# Mutations in a nanobody against a Cellia ZAD domain-containing protein

The target is a ZAD domain-containing protein from Cellia.

Target sequence: MSTAAMDVEARNAGRDTRCRLCLKKIEIAQTAGIDLLENQDINRLLLDVYRVEVLQTDEGPTMICVPCYSLLVHYYKLRIRCLSLRKNFRLNQSVLLAQINAFRGKN

Starting nanobody, numbered sequentially along the chain: QVQLQESGGGLVQAGSSLRLACAATGSNVEDLTMGWYRQAPGKQRGMVAIILPLNLKKYADSVKGRFTISRDNAKNTVYLQMNSLKPEDTATYYCHALMVRVSGGRSTGYDYWGQGTQVTVSS

Here is the predicted structure of the unmutated complex.
Amino acid sequence: MSTAAMDVEARNAGRDTRCRLCLKKIEIAQTAGIDLLENQDINRLLLDVYRVEVLQTDEGPTMICVPCYSLLVHYYKLRIRCLSLRKNFRLNQSVLLAQINAFRGKN
Amino acid sequence: QVQLQESGGGLVQAGSSLRLACAATGSNVEDLTMGWYRQAPGKQRGMVAIILPLNLKKYADSVKGRFTISRDNAKNTVYLQMNSLKPEDTATYYCHALMVRVSGGRSTGYDYWGQGTQVTVSS
């Protein structure tokens, strides 16, 4: 075992090695998982997309696997597109209502 | 179907730099998890660097501070900048892509590999 592999294993000793989202075991020595405590920007994505919070005081898994990260980002991008479309449609609705009111001569 | 084409390998002296490129077709590189793996003769293929969507990056400990992975979405290409090369970096370098497809609330991962490019570092 290399010095680098031993260092990773020591840092992860005693941790739950499952993915926080799918609960499948992550191969820690292969650096296949993403540490949510070291990557706190991902916590905003988890809250925004899944309404999931991960705290340093949590005793369960604090990592996610790469496939679950990919799925999270996929839904985040879709959510952003939907919000952008909703904003645009609401603007168009407001323009239409103003035109109808002006045509009808209302106060 | 994602297809990957590596380039930029070669023979260099220790201390030199190389930049590998992996051009992709069939999907946008900004949506993929892409990376570089290497395999020396008699050894297993090992991760060197990966870049995930939203530019999260991971590196093998042996290359941290020397190698940099990056993505150019306009060229649909991922790069590995390799600085301060050592003889121990000699290997065949493979580009890898993971595509995640979502259907019916389920996801499936598809792995794609390039054919590899040789990097040889002489002392």

All structures and outcomes here are computational predictions about the binding interface, not measurements.

1. The starting nanobody is the first working design, the reference for each mutation until something outperforms it. R106I replaces a CDR3 arginine that has no lasting contact with the target. Predicted binding is essentially unchanged. The isoleucine finds no partner either, which probably explains why trading a charge for a hydrophobic group matters so little. R106 stays.

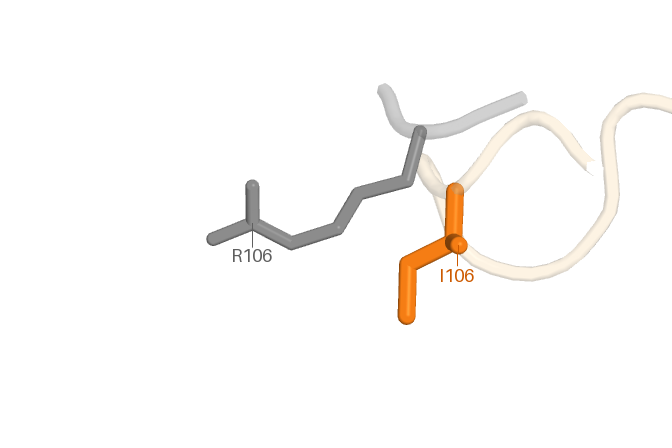
R106I, with no target residue near enough to draw; close-ups show the old side chain in gray, the new one in orange and target residues in blue. In every panel, a dashed line is a polar contact in that particular model; the text counts only contacts that most of the models share.

2. D31S/T33V/L54M changes two positions in CDR1 and one in CDR2. Binder D31 forms a salt bridge with target K77, T33 rests against target V66 and hydrogen-bonds to S70, and L54 lies on target V73. The design underperforms in silico and is set aside. The model cannot place it reliably, so its contacts are unknown. Serine lacks the charge for the salt bridge and valine the hydroxyl for the hydrogen bond, but no single mutation can be blamed.

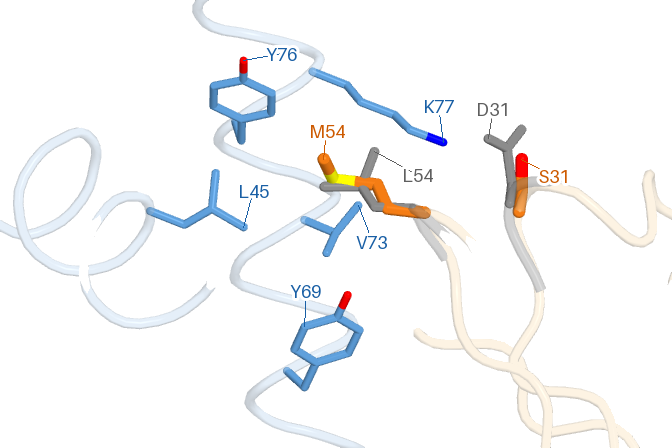
L54M and D31S, shown with target L45, Y69, V73, Y76 and K77.

3. In E30D/L52V/P53L, the old CDR1 glutamate only grazes target K77. In CDR2, L52 sits against target V66 and Y69, while P53 contacts Y69 and V73 and hydrogen-bonds to Y69 through its backbone. Predicted affinity is lower, and the mutations are dropped. Again no dependable binding mode emerges. Shortening the leucine or losing the proline's rigidity could spoil the fit of CDR2, although these effects are not separated.

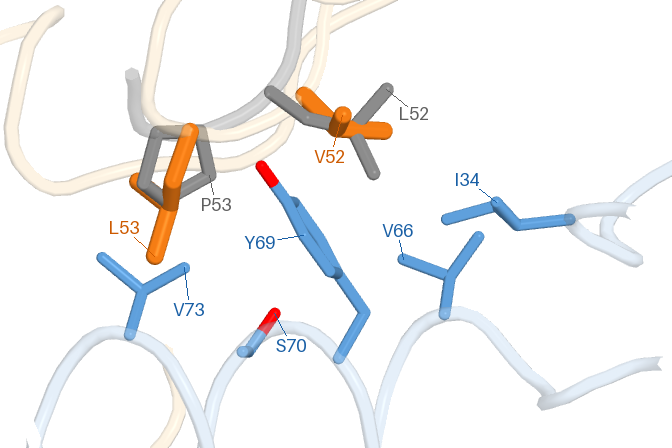
P53L and L52V, shown with target I34, V66, Y69, S70 and V73.

4. G109Y puts an aromatic side chain on a CDR3 glycine that makes no consistent contact. Predicted binding is improved. The tyrosine lies against P67, in a target helix, and hydrogen-bonds to that residue's backbone; binder L98 also gains contact with target V66. The likely benefit is that one side chain covers unused nonpolar surface and supplies a polar anchor. G109Y enters the working design.

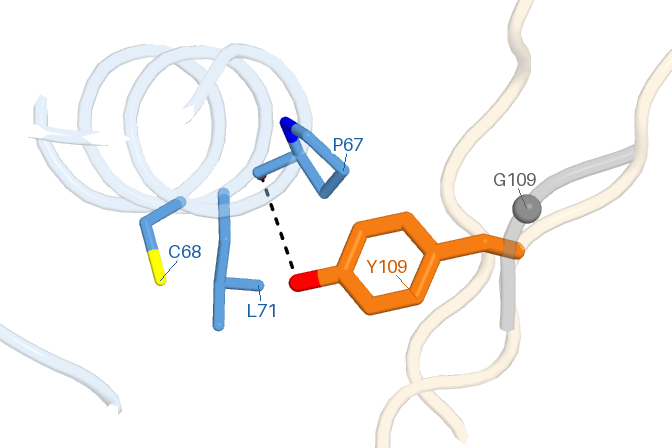
G109Y, shown with target P67, C68 and L71.

5. T33A trims the CDR1 threonine that contacts target V66 and hydrogen-bonds to S70. This design outperforms the working design in silico and takes its place. Alanine only brushes those two residues, and binder P53 loses its packing against target Y69, so the contacts do not account for the gain. One possibility is that space is tight here and a smaller residue lets the surrounding loops settle more comfortably.

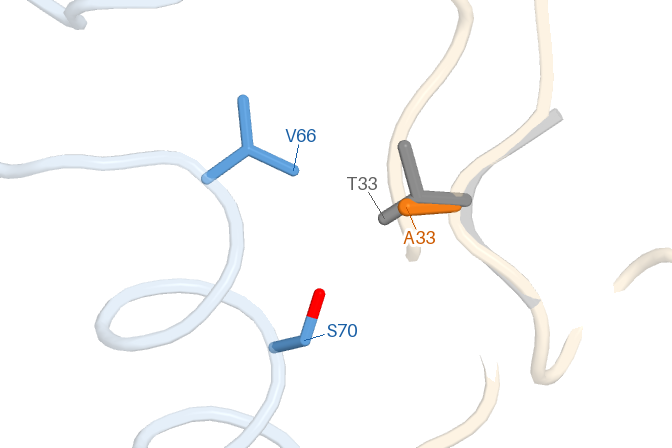
T33A, shown with target V66 and S70.

6. V102Q substitutes a longer, polar residue for the CDR3 valine, which now lies against target H74 and Y75. By the model, the design is less likely to bind. Glutamine keeps contact with Y75 and hydrogen-bonds to it, but no longer packs against H74. The new bond apparently fails to make up for losing a compact hydrophobic group against both rings. V102 is retained.

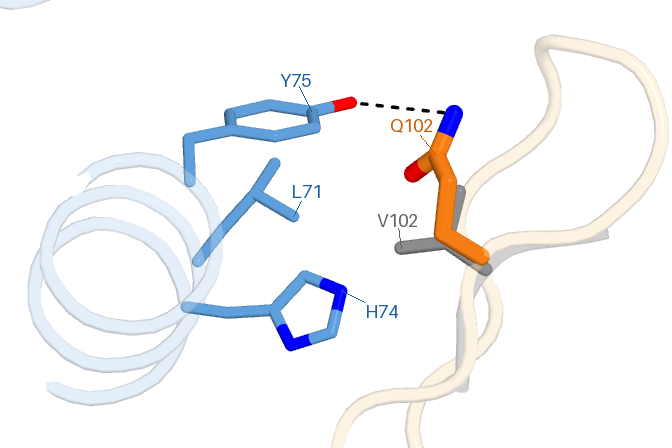
V102Q, shown with target L71, H74 and Y75.

7. A33L enlarges the CDR1 alanine, which touches target V66 and S70 only lightly. Predicted affinity is much lower, and the model finds no convincing placement for the nanobody. With no contacts to inspect, crowding is only an inference, but it agrees with the earlier preference for alanine over threonine. The working design keeps A33.

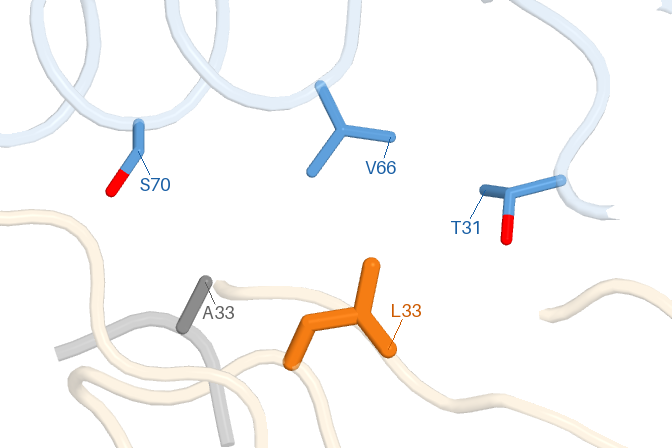
A33L, shown with target T31, V66 and S70.

8. N28S exchanges one small polar residue for another at a CDR1 position with no persistent target contact. The design performs about equally in silico. Serine also stays clear of the target, so the interface presumably has little to respond to. The mutation is not adopted.

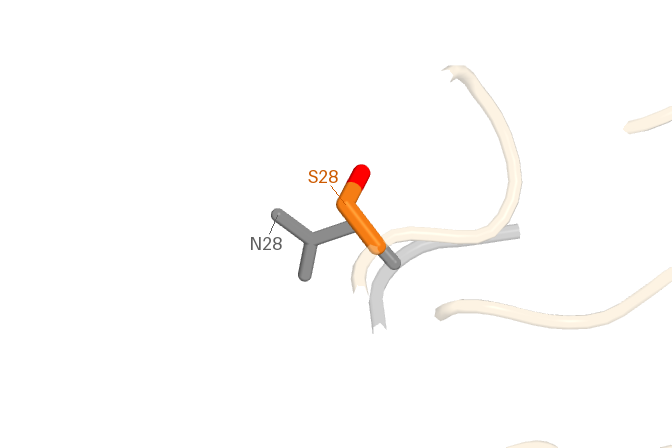
N28S, with no target residue within drawing range.

9. K58L/S107P/T108G alters CDR2 and CDR3 together. Binder K58 hydrogen-bonds to the backbone of G33 in a target loop, S107 contacts target L71, and T108 has no regular partner. Predicted binding is improved, and all three mutations join the working design. L58 gives up the hydrogen bond and nestles against target A32 and I34, P107 keeps the L71 contact, and G108 stays off the target. Framework Q44 also comes to rest against target Q30. Leucine plausibly suits the loop's nonpolar side chains, while proline and glycine may reshape CDR3, but the gain can be credited only to the set.

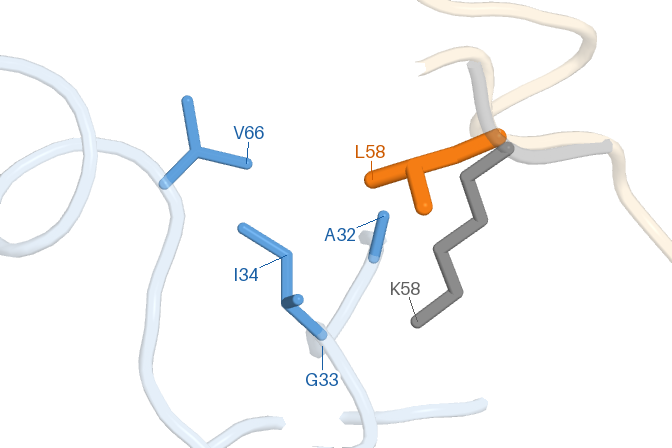
K58L, with the old binder superimposed on the new pose, shown with target A32, G33, I34 and V66.

10. A33T/P107S/Y109E restores two starting residues and introduces a negative charge. Beforehand, binder A33 skims target V66 and S70, P107 contacts L71, and Y109 covers P67 and L71. The design underperforms by a wide margin in silico and is discarded. T33 regains its V66 contact and its hydrogen bond to S70, and S107 still meets L71, but E109 reaches only P67. Binder L52 and L58 both lose target I34. A carboxylate on a nonpolar patch and renewed bulk at position 33 are both plausible costs, in unknown proportions.

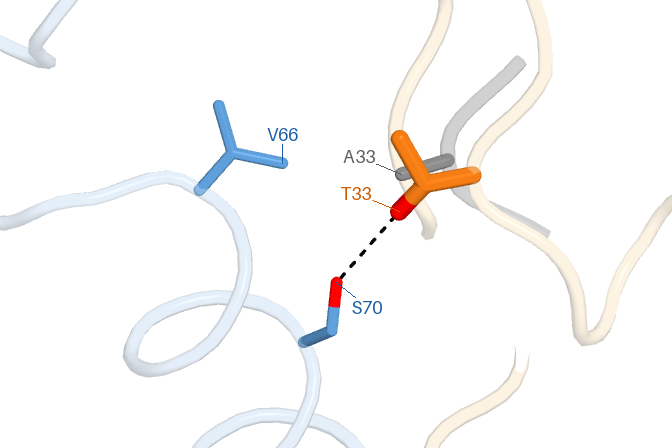
A33T, shown with target V66 and S70.

11. L52T/G105V/Y109L replaces the CDR2 leucine that spans target I34, V66 and Y69, a CDR3 glycine at the edge of target Y75, and the tyrosine lying on P67 and L71. Predicted binding is sharply reduced, so none is carried forward. T52 contacts and hydrogen-bonds to Y69 but leaves I34 and V66. V105 has no stable contact, and L109 retains P67 and L71. Binder P107 picks up target H74 and Y75, whereas P53 loses its backbone hydrogen bond to Y69 and Q44 separates from Q30. Poorer hydrophobic coverage at position 52 may contribute, as may the missing tyrosine ring and hydroxyl.

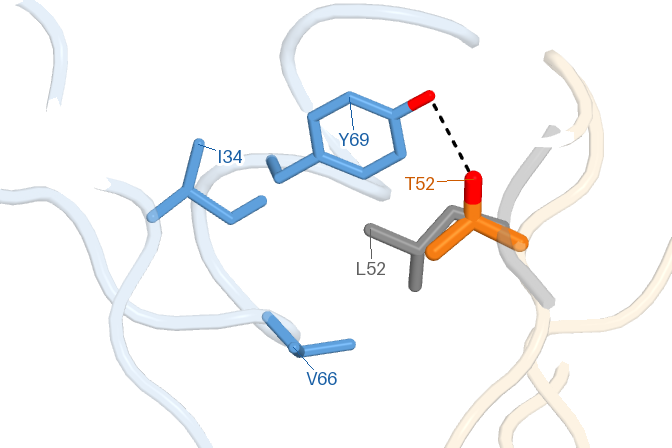
L52T, shown with target I34, V66 and Y69.

12. A33V places a branched, nonpolar residue where the binder's alanine makes glancing contact with target V66 and S70. Predicted affinity is lower, and alanine remains. Valine packs against V66, while binder Q44 loses its packing against target Q30. Threonine, valine and leucine have each fared worse than alanine in single substitutions, with leucine at the greatest disadvantage. Size therefore seems to matter more than polarity here.

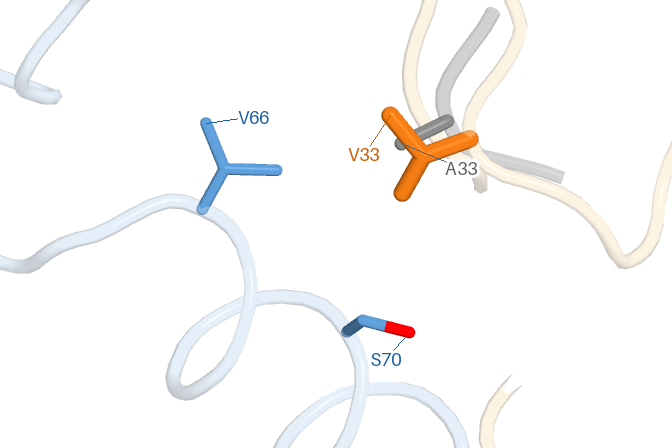
A33V, shown with target V66 and S70.

13. L32M changes a CDR1 leucine that does not consistently touch the target. By the model, the design is about as likely to bind as before. Methionine makes no steady contact either, and its similar size and hydrophobicity probably leave the loop undisturbed. L32 is kept.

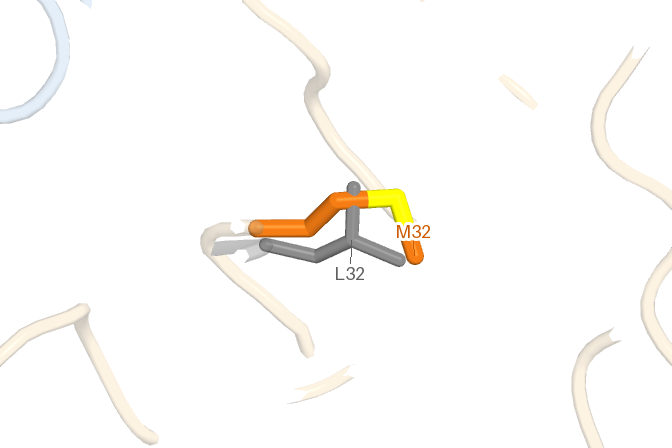
L32M, with no target residue close enough to appear.

14. L58F offers an aromatic ring in place of the CDR2 leucine on target A32 and I34. Predicted binding is roughly unchanged, and leucine stays. Phenylalanine contacts the same pair. Binder E30 gains a backbone hydrogen bond to target K77, and binder I50 meets target T31. Meanwhile, binder Q44, M47 and Y109 lose their packing against target Q30, A32 and L71, respectively. These shifts may cancel out, and the site appears to accept either hydrophobic residue.

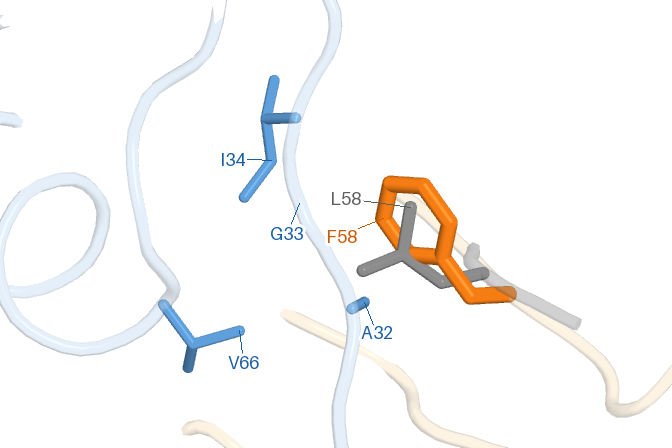
L58F, shown with target A32, G33, I34 and V66.

15. L52Y installs a larger, aromatic residue where the CDR2 leucine meets target I34, V66 and Y69. The design is far less likely to bind, by the model, and is not retained. Tyrosine contacts the same residues, but framework Q44 loses both its hydrogen bond and its packing with target Q30, and M47 loses target T31. The extra bulk may shift the nanobody enough to loosen its hold on the target loop. Since the designs carrying the smaller valine or threonine also underperform, albeit with other mutations, leucine may be close to the best fit.

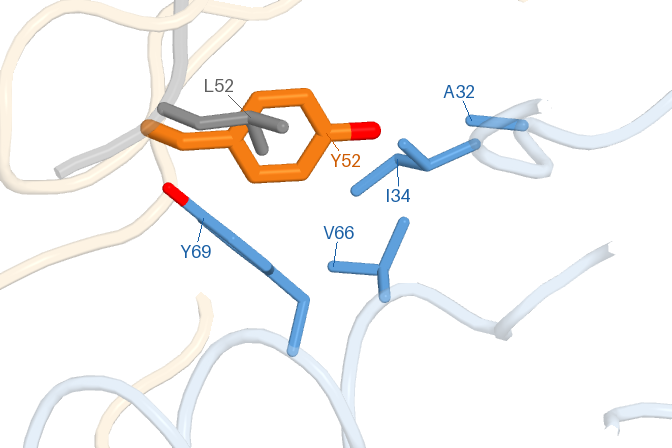
L52Y, shown with target A32, I34, V66 and Y69.

16. A33P/L56F/Y109F changes one residue in each CDR. Binder A33 is in light contact with target V66 and S70, L56 lies against I34 and Y69, and Y109 rests on P67 and L71. Predicted affinity falls steeply, and the working design stands. P33 presses on V66 and S70, F56 leaves its old partners for target D41 and I42, and F109 keeps only P67. In CDR3, V100 loses target L71 and V102 loses Y75. Crowding at position 33, the relocated side chain at 56 and the absent hydroxyl at 109 could each play a part.

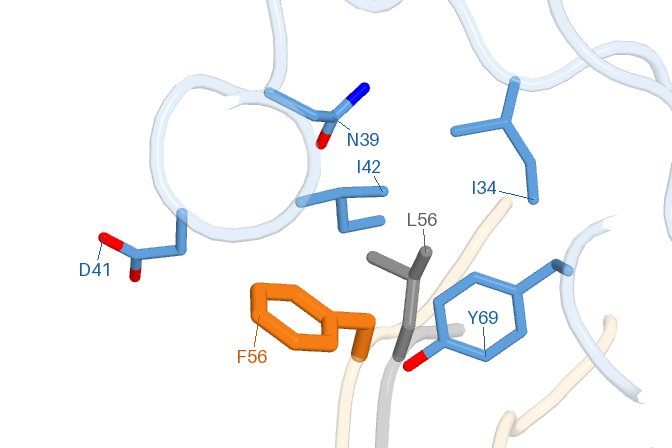
L56F, shown with target I34, N39, D41, I42 and Y69.

The best design overall is design 9, which carries T33A/K58L/S107P/T108G/G109Y. It far outperforms the starting nanobody in silico, although its interface is predicted with only moderate confidence.

Final sequence: QVQLQESGGGLVQAGSSLRLACAATGSNVEDLAMGWYRQAPGKQRGMVAIILPLNLKLYADSVKGRFTISRDNAKNTVYLQMNSLKPEDTATYYCHALMVRVSGGRPGYYDYWGQGTQVTVSS

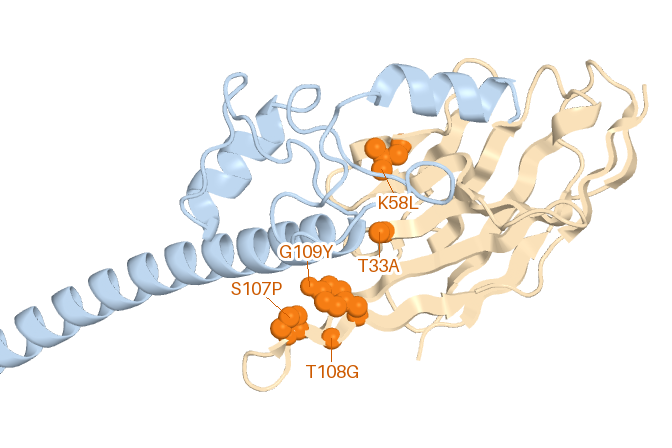
The whole final complex, with the target in pale blue, the binder in pale orange and side chains that differ from the start as orange spheres.

The predictions favor a binder that lays well-fitted nonpolar side chains along the target's helical surface from V66 to Y75 and against its loop from Q30 to I34. In CDR2, L52 and L56 cover target I34 and Y69, with L52 also reaching V66. P53 and L54 cover V73, and P53 hydrogen-bonds to Y69 through its backbone. Leucine or phenylalanine at position 58 suits target A32 and I34. In CDR3, L98, V100, V102 and P107 follow the helix, and tyrosine at 109 covers target P67 and L71. In CDR1, alanine is the preferred residue among those tried at position 33.

Polar contacts complete the modelled interface, though none is tested by a single mutation. Binder D31 and D61 form salt bridges with target K77 and R11, and framework Y37, Q44 and M47 hydrogen-bond to the target loop at Q30 and T31.

The predictions argue against anything larger than alanine at binder position 33, tyrosine at 52 and glutamine in place of the hydrophobic valine at 102. Smaller residues at 52 and replacements for Y109 also look unpromising, but appear only alongside other mutations. The substitutions tried at 28, 32 and 106, which make no steady contact with the target, offer no predicted advantage.